# Mutating a nanobody against an S4 domain-containing protein

Our target was an RNA-binding S4 domain-containing protein from the FCB group of bacteria, possibly one domain of it: MMRLDLYLKRCCLTKQRSEAKRACDNGIVEVDGQTAKAGRPVKVGQRLSISFLDQYLEVEITGLPMRNVSKTDARTYYEILRDDEREATDF

We started from this 123-residue nanobody: QVQLVESGGGLAKPGGSLRLSCVATGTSYSMDDVGWYRQAPGKDRELVAEITESGKTNYADSVKGRFTISRDDAKNAVYLQMSDLKSEDTAVYYCNIGVNKRIGYIFLGLHYWGQGTRVTVSS

The two are predicted to dock like this:
Amino acid sequence: MMRLDLYLKRCCLTKQRSEAKRACDNGIVEVDGQTAKAGRPVKVGQRLSISFLDQYLEVEITGLPMRNVSKTDARTYYEILRDDEREATDF
Amino acid sequence: QVQLVESGGGLAKPGGSLRLSCVATGTSYSMDDVGWYRQAPGKDRELVAEITESGKTNYADSVKGRFTISRDDAKNAVYLQMSDLKSEDTAVYYCNIGVNKRIGYIFLGLHYWGQGTRVTVSS
């Protein structure tokens, strides 16, 4: 069983665990559609989303890195499902 | 939406050569670390080669001296030149391309996977 903030850090989705904790504390991270705090346990098969204004990212958890792993291995623990970068028109 | 288009796989004889290509489309972000992984039947996906934004390379021991990774940032492309191919190089090869994304004040390192291109080396 693994904490959400530790998962984000070990998968190198965030560079530091404090960034993961801050995102969770600010309420922009959801697990299976429910707002999740940094200590939320995560499982394989759950969907993790991060959203702010027009930006949205959704990943599937495909594995749990039970220890620190290399950056090259970290990339194997999630799959990007959606990555919406539509911004307001700026003309 | 980022899309990766892989090409260059196929059938080769031992001692032969192949050149894999991977082109990223659908992103305005520059590529960060990029690389090639492979998965042989019944085995886990493993790193083959990686090249960082600064040009530093990292190779699996099994391919050192035979494979060369390169990148073309103007084309959002990553290449793997495979030489002196061996039967143990038979696998599906996947490109992996990193981008840095900011969602609000959160900085994210995201890695996308290609669909894979098959390389078969047989005598």
């Amino acid at each position: 069983m693994m904490r959400l903030d530790l998962y984000l850090k070990r998968c190198c989705l965030t560079k530091q665990r404090s960034e993961a904790k801050r995102a969770c504390d600010n309420g922009i991270v959801e697990v299976d559609g429910q707002t999740a705090k940094a200590g939320r346990p995560v499982k394989v098969g759950q969907r993790l989303s991060i959203s702010f204004l027009d930006q949205y990212l959704e990943v599937e958890i495909t594995g749990l890195p039970m220890r620190n792993v290399s950056k090259t291995d970290a990339r194997t623990y999630y799959e990007i499902l959606r990555d919406d970068e539509r911004e307001a028109t700026d003309f | 939406q980022v899309q990766l288009v892989e090409s260059g796989g196929g059938l080769a004889k031992p001692g032969g050569s192949l050149r894999l290509s991977c082109v990223a489309t659908g992103t305005s972000y520059s590529m960060d670390d990029v690389g090639w992984y492979r998965q042989a039947p019944g085995k886990d996906r493993e790193l083959v080669a990686e090249i960082t934004e600064s040009g530093k390379t990292n190779y699996a021991d099994s391919v050192k001296g035979r494979f060369t990774i390169s990148r073309d940032d103007a084309k959002n492309a990553v290449y793997l030149q495979m030489s002196d191919l061996k039967s143990e190089d038979t696998a599906v090869y996947y490109c992996n391309i990193g981008v840095n994304k900011r969602i609000g004040y959160i900085f994210l390192g995201l890695h996308y996977w290609g669909q894979g291109t098959r390389v078969t080396v047989s005598s």

The site included the target's helical residues Arg22, Ala23, Lys71, Thr72 and Arg75, a loop at Leu13, and strands carrying hydrophobic Ile50, Leu57 and Ile80. Asp83, Asp84 and Glu85 formed an acidic stretch. The nanobody's CDR3 supplied most contacts, helped by CDR1, CDR2 and the framework.

All structures and binding effects here were computed, and none were measured. Numbering runs sequentially along each chain, without an antibody scheme. Every mutation was in the nanobody, and each variant was built on and compared with the current lead, initially the starting design.

## p.Asp33Lys/p.Glu50Leu

This variant was predicted to bind far more weakly. Asp33 in CDR1 had formed salt bridges with the target's Lys71 and Arg75, and Glu50 in CDR2 with Arg75. No reliable pose remained, plausibly because this basic patch now faced a positive charge and a hydrocarbon.

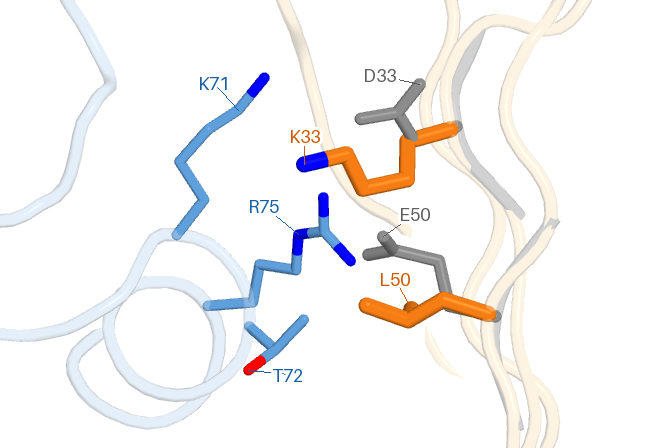
p.Asp33Lys/p.Glu50Leu overlaid on the earlier pose, with old side chains gray, new ones orange, and target Lys71, Thr72 and Arg75 blue. Here and below, any dashes link polar atoms that lie close in one sampled model; the discussion ignores those that don't recur across predictions.

## p.Arg102Asn/p.His111Lys

With these CDR3 mutations, predicted affinity was much lower. Arg102 had hydrogen-bonded through its backbone to the target's Gln55. His111 had packed and hydrogen-bonded against Arg75, with a backbone bond to Tyr78. Lysine might repel Arg75, but the uncertain pose left that a guess.

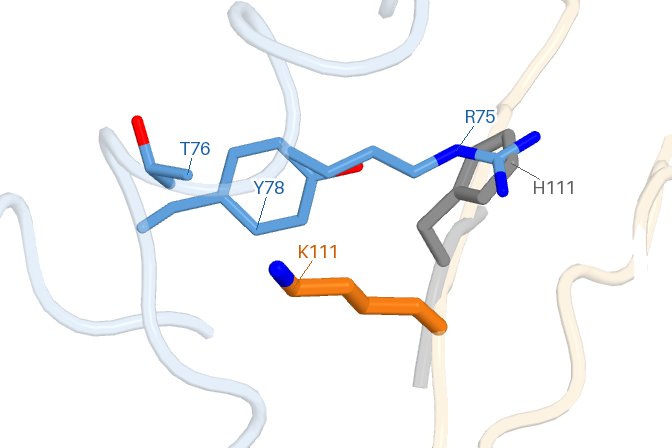
p.His111Lys with target Arg75, Thr76 and Tyr78.

## p.Gly104Asp/p.Ile106Tyr/p.Tyr112Trp

The modelled interface deteriorated sharply. In CDR3, Gly104 had made a backbone hydrogen bond to the target's Gln55, Ile106 had rested on Ala23, and Tyr112 on Ile80 and Asp83. Every replacement was larger, so crowding could explain why the nanobody was no longer placed convincingly.

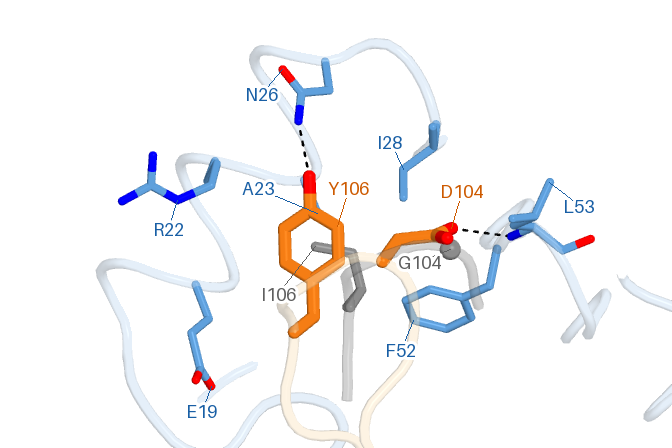
p.Ile106Tyr and p.Gly104Asp with target Arg22, Ala23, Asn26 and Phe52.

## p.Asp33Pro/p.Gly109Tyr

This pair was predicted to bind more weakly. Pro33 gave up the salt bridges to the target's Lys71 and Arg75, merely grazing Thr72. Tyr109 in CDR3 lay against Cys12 and Lys71 but lacked glycine's backbone bond to Leu13. Framework Tyr37 and Leu47 also let go of Thr72. New packing apparently could not repay those losses.

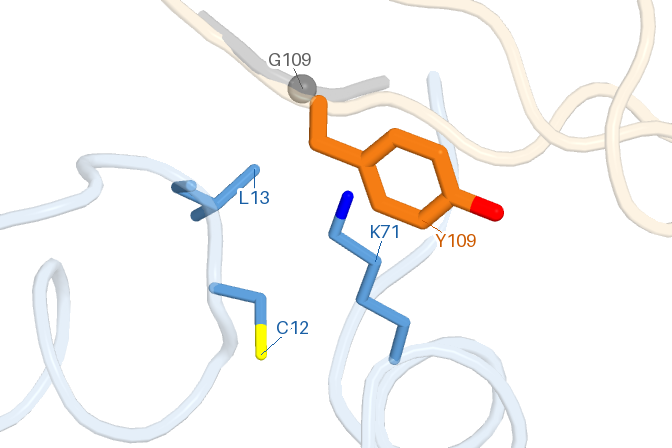
p.Gly109Tyr with target Cys12, Leu13 and Lys71.

## p.Ile106Trp/p.Gly109Tyr

Predicted affinity was far lower for this combination. Large rings replaced the isoleucine on the target's Ala23 and the glycine bonded to Leu13, and no dependable pose emerged. Tyr109 had allowed a pose in the previous variant, which cast some suspicion on tryptophan's bulk.

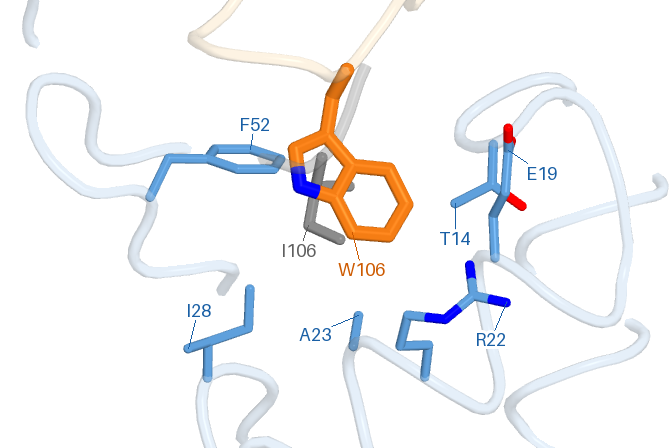
p.Ile106Trp with target Glu19, Arg22, Ala23 and Phe52.

## p.Arg102Tyr/p.Leu110Ile

Here the modelled interface deteriorated. Tyr102 only brushed the target's Gln55, losing the backbone hydrogen bond, and neighbouring Lys101 stopped packing on Asp83. Ile110 kept leucine's contact with Leu57 and added Ile80, so the visible losses lay around position 102.

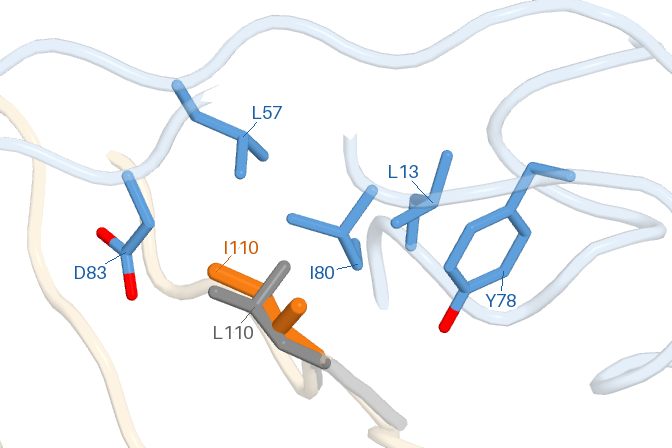
p.Leu110Ile with target Leu57, Tyr78 and Ile80.

## p.Lys101Asn/p.Gly109Tyr

The variant was predicted to bind much more weakly. Lys101 in CDR3 had formed salt bridges with the target's Asp83 and Glu85, which short, neutral asparagine cannot do. Tyrosine again replaced the glycine bonded to Leu13. Either could have contributed to the loss of a credible pose.

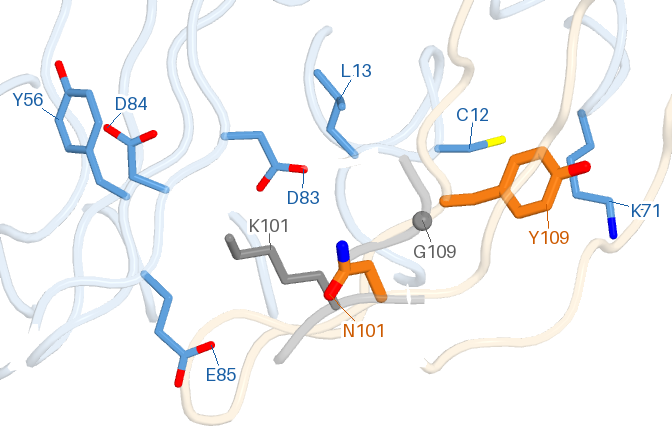
p.Gly109Tyr and p.Lys101Asn with target Leu13, Lys71, Asp83 and Glu85.

## p.Phe107Leu/p.Tyr112Asp

These mutations left predicted affinity far lower. Phe107 in CDR3 had only skimmed the target's Leu13, Thr14 and Glu19, whereas Tyr112 had packed on Ile80 and Asp83 and hydrogen-bonded to the latter. The new pose was unreliable, perhaps because aspartate removed that ring and brought like charges together.

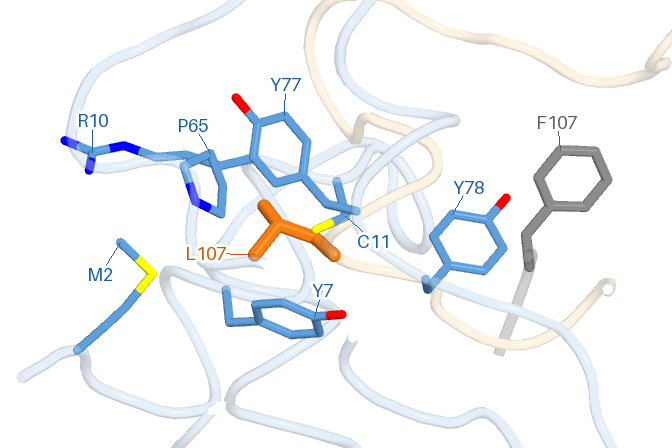
p.Phe107Leu overlaid on the earlier pose, with target Tyr7, Arg10, Tyr77 and Tyr78.

## p.Ile103Leu/p.Leu108Tyr

The modelled interface deteriorated with this CDR3 pair. Ile103 had packed on the target's Ile50, Ser51, Phe52 and Gln55; leucine kept only Phe52 and Gln55. Residue 108 left Ile50 for Lys15. Although the nanobody's Ile106 and Phe107 reached Ile50 instead, backbone bonds to Gln55 and Leu13 vanished, suggesting a poorly seated loop.

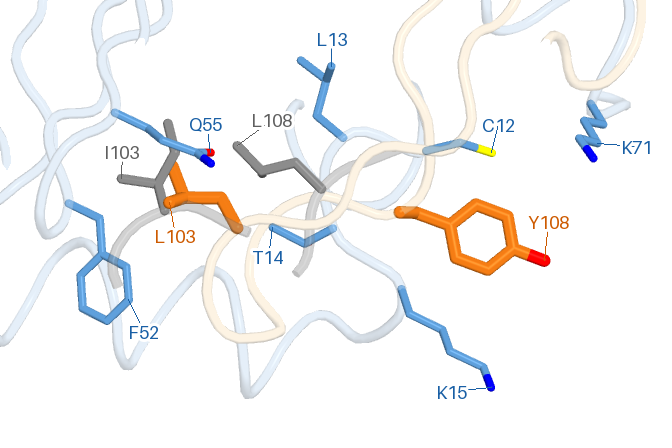
p.Ile103Leu/p.Leu108Tyr with target Lys15, Phe52 and Gln55.

## p.Lys101Arg/p.Arg102Leu

This variant was predicted to bind more tightly and became the current lead. Arg101 kept the salt bridge to the target's Asp83, packed on Glu85 instead of bridging to it, and hydrogen-bonded to the backbone of Asp84. Arginine's broad, hydrogen-donating tip plausibly suited this acidic stretch.

Leu102 preserved the backbone bond to Gln55, which evidently did not require arginine. Meanwhile the nanobody's Leu110 gained contact with Ile80, and Ile103 left Phe52. Neither mutation could be credited separately.

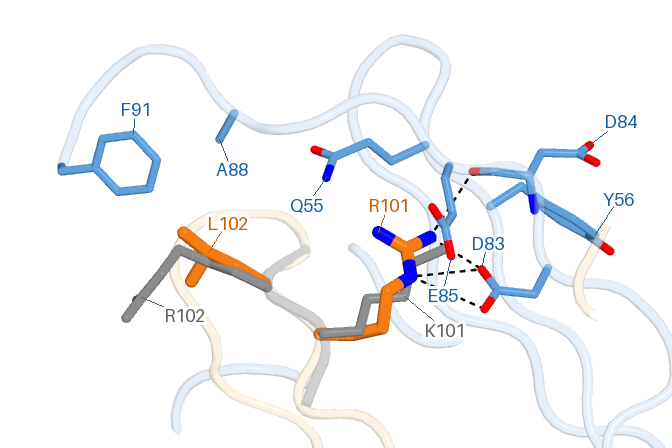
p.Lys101Arg/p.Arg102Leu with target Gln55, Asp83, Asp84 and Glu85.

## p.Tyr105Phe/p.Leu110Ile

Predicted affinity was lower. In the current lead, Tyr105 of CDR3 packed on the target's Phe52; phenylalanine just grazed Arg22. Ile110 held Leu57 but lost Ile80. Despite new contacts elsewhere, the nanobody's Asp33 lost Arg75, and Tyr37 and Leu47 lost Thr72. Even conservative swaps seemed able to shift distant contacts.

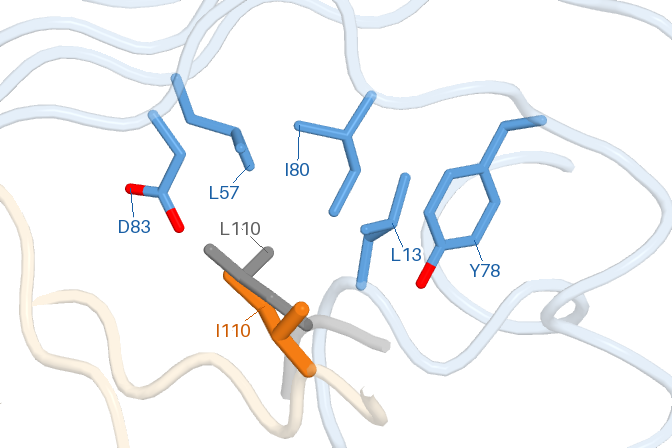
p.Leu110Ile with target Leu57, Tyr78 and Ile80.

## p.Tyr29Arg/p.Tyr105Gly/p.Gly109Glu

The modelled interface improved, and these mutations joined the current lead. Tyr29 in CDR1 had simply packed on the target's Glu85. Arginine kept that contact and added salt bridges to Asp83 and Glu85, a likely benefit of complementary charge.

Gly105 traded ring packing on Phe52 for a backbone hydrogen bond to Arg22. Glu109 retained the backbone bond to Leu13, so glycine was not essential there. The gain belonged to the three mutations together.

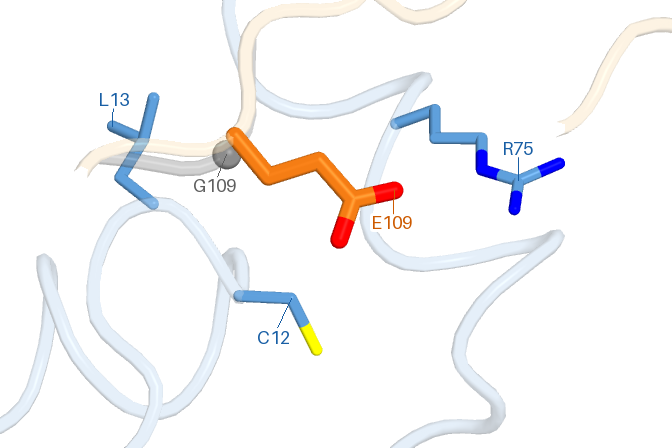
p.Gly109Glu with target Cys12, Leu13 and Arg75.

## p.Arg29Ser/p.His111Trp

This pair was predicted to bind far more weakly, with no trustworthy pose. Serine could not reproduce Arg29's salt bridges to the target's Asp83 and Glu85. Tryptophan may also have been too large where His111 had fitted against Arg75 and Tyr78.

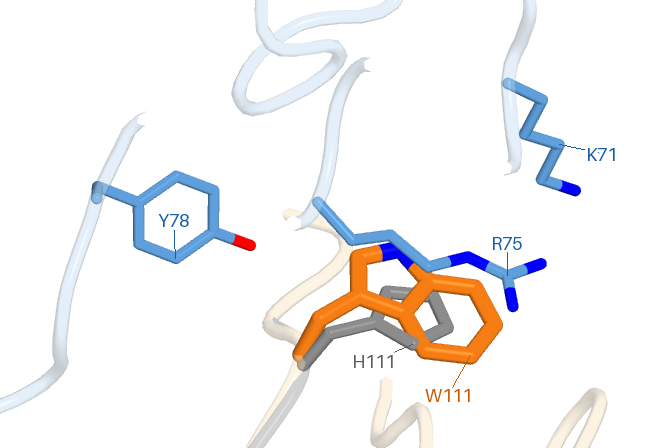
p.His111Trp with target Lys71, Arg75 and Tyr78.

## p.Phe107Trp/p.Leu108Lys

Here the modelled interface deteriorated severely, leaving the pose unresolved. Phe107 had made only glancing contact with the target, but Leu108 had packed on its Ile50. Charge against that hydrophobic residue was a plausible cost, as was the larger ring next door.

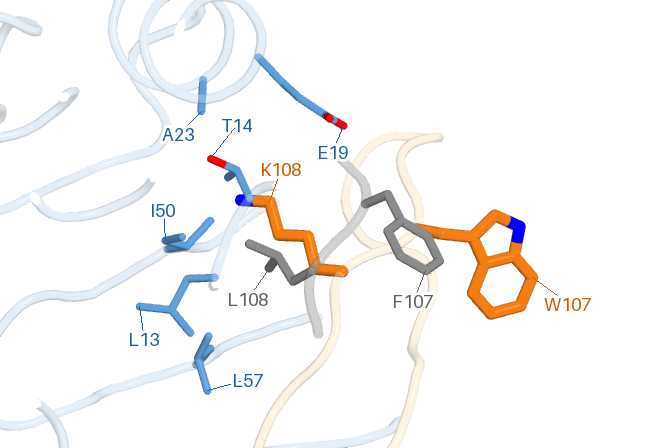
p.Phe107Trp/p.Leu108Lys overlaid on the earlier pose, with target Leu13, Thr14, Ile50 and Leu57.

## p.Val99Phe/p.Tyr112Phe

Predicted affinity was higher, making this the current lead. Phe112 lost tyrosine's hydrogen bond to the target's Asp83 but still packed on Ile80 and Asp83, suggesting that the ring mattered more than the hydroxyl. Residue 99 in CDR3 had no steady target contact before or after. The nanobody's Gln1 gained a hydrogen bond to Asp84, but the contacts did not fully explain the improvement.

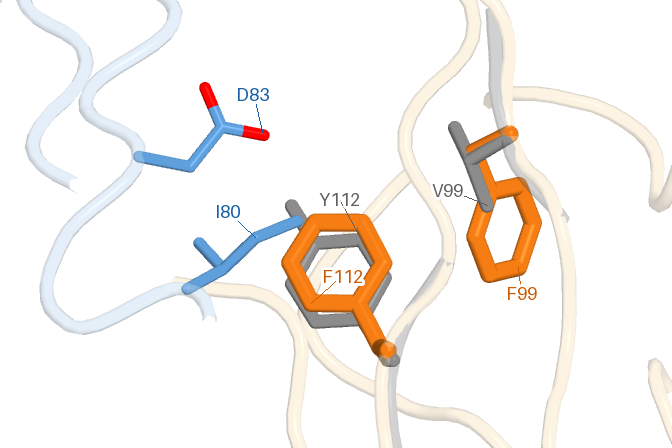
p.Tyr112Phe and p.Val99Phe with target Ile80 and Asp83.

## p.Asn58Glu/p.Phe107Leu

Predicted affinity was essentially unchanged, and the current lead stayed. Residue 58 in CDR2 made no stable target contact in either form, and Leu107 brushed the target's Leu13 and Thr14 as phenylalanine had. This tolerance suggested that Asp112 had been the costlier mutation when paired with Leu107 earlier.

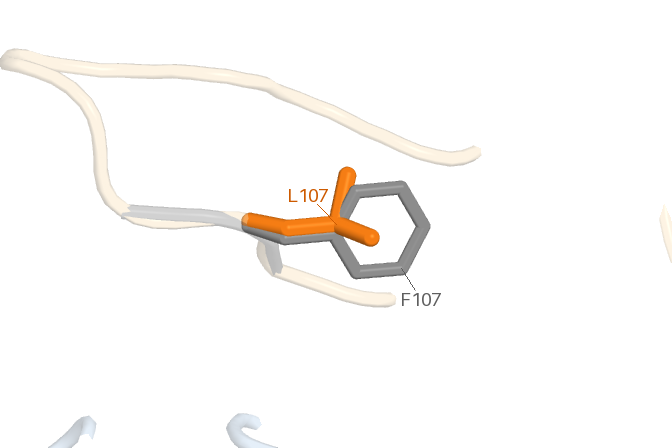
p.Phe107Leu, with no target residue near enough to draw.

## p.Ser30Lys/p.Asp32Leu

These CDR1 mutations gave a variant predicted to bind much more weakly. Neither position touched the target steadily, before or after. The nanobody's Gln1 lost its hold on the target's Arg82, Asp83 and Asp84, while Ser28, Ile106 and Phe107 gained contacts. Altered loop shape was possible, but the size of the decline remained unexplained.

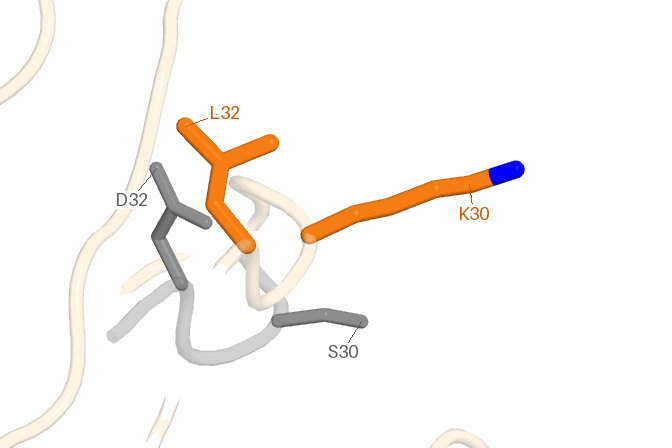
p.Ser30Lys/p.Asp32Leu, with no target residue near enough to draw.

## The resulting design

The best design carried p.Tyr29Arg/p.Val99Phe/p.Lys101Arg/p.Arg102Leu/p.Tyr105Gly/p.Gly109Glu/p.Tyr112Phe. It was predicted to bind far more tightly than the start, with a confidently modelled interface in which Glu109 also formed a salt bridge to the target's Lys71.

Its sequence was: QVQLVESGGGLAKPGGSLRLSCVATGTSRSMDDVGWYRQAPGKDRELVAEITESGKTNYADSVKGRFTISRDDAKNAVYLQMSDLKSEDTAVYYCNIGFNRLIGGIFLELHFWGQGTRVTVSS

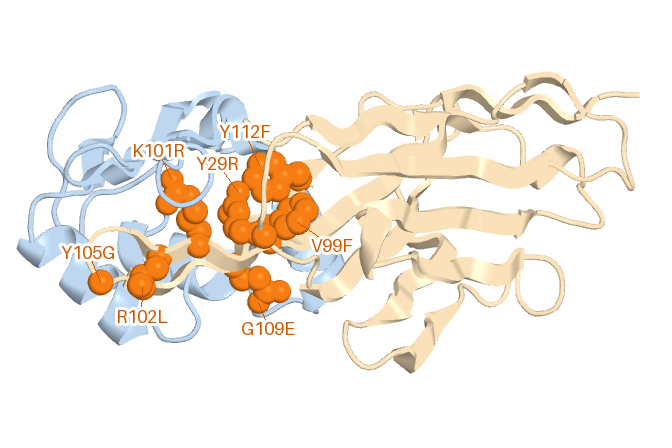
The whole final complex, with the target pale blue, the nanobody pale orange, and side chains differing from the start as orange spheres.

## What this target wants from a binder

The predictions favored complementary charge on two patches. Nanobody Arg29 and Arg101 met the target's acidic stretch from Asp83 to Glu85, while Asp33, Glu50 and Glu109 met its basic Lys71 and Arg75. His111 and framework Trp113 also held Arg75, and Tyr37 and Leu47 held Thr72.

For packing, they favored aliphatic side chains in CDR3: Ile103 and Leu108 on the target's Ile50, Ile106 on Arg22 and Ala23, and Leu110 on Leu57 and Ile80. Position 112 suited a phenyl ring against Ile80. Backbone hydrogen bonds from positions 102, 105, 109 and 111 secured the loop to the target's Gln55, Arg22, Leu13 and Tyr78.

They disfavored variants that removed those complementary charges, put charge at 108 or 112, replaced His111, or introduced large rings at 106 or 109. Even CDR1 positions without direct contacts were not safe to change freely. Because mutations always came in groups, these preferences remained inferences about individual positions.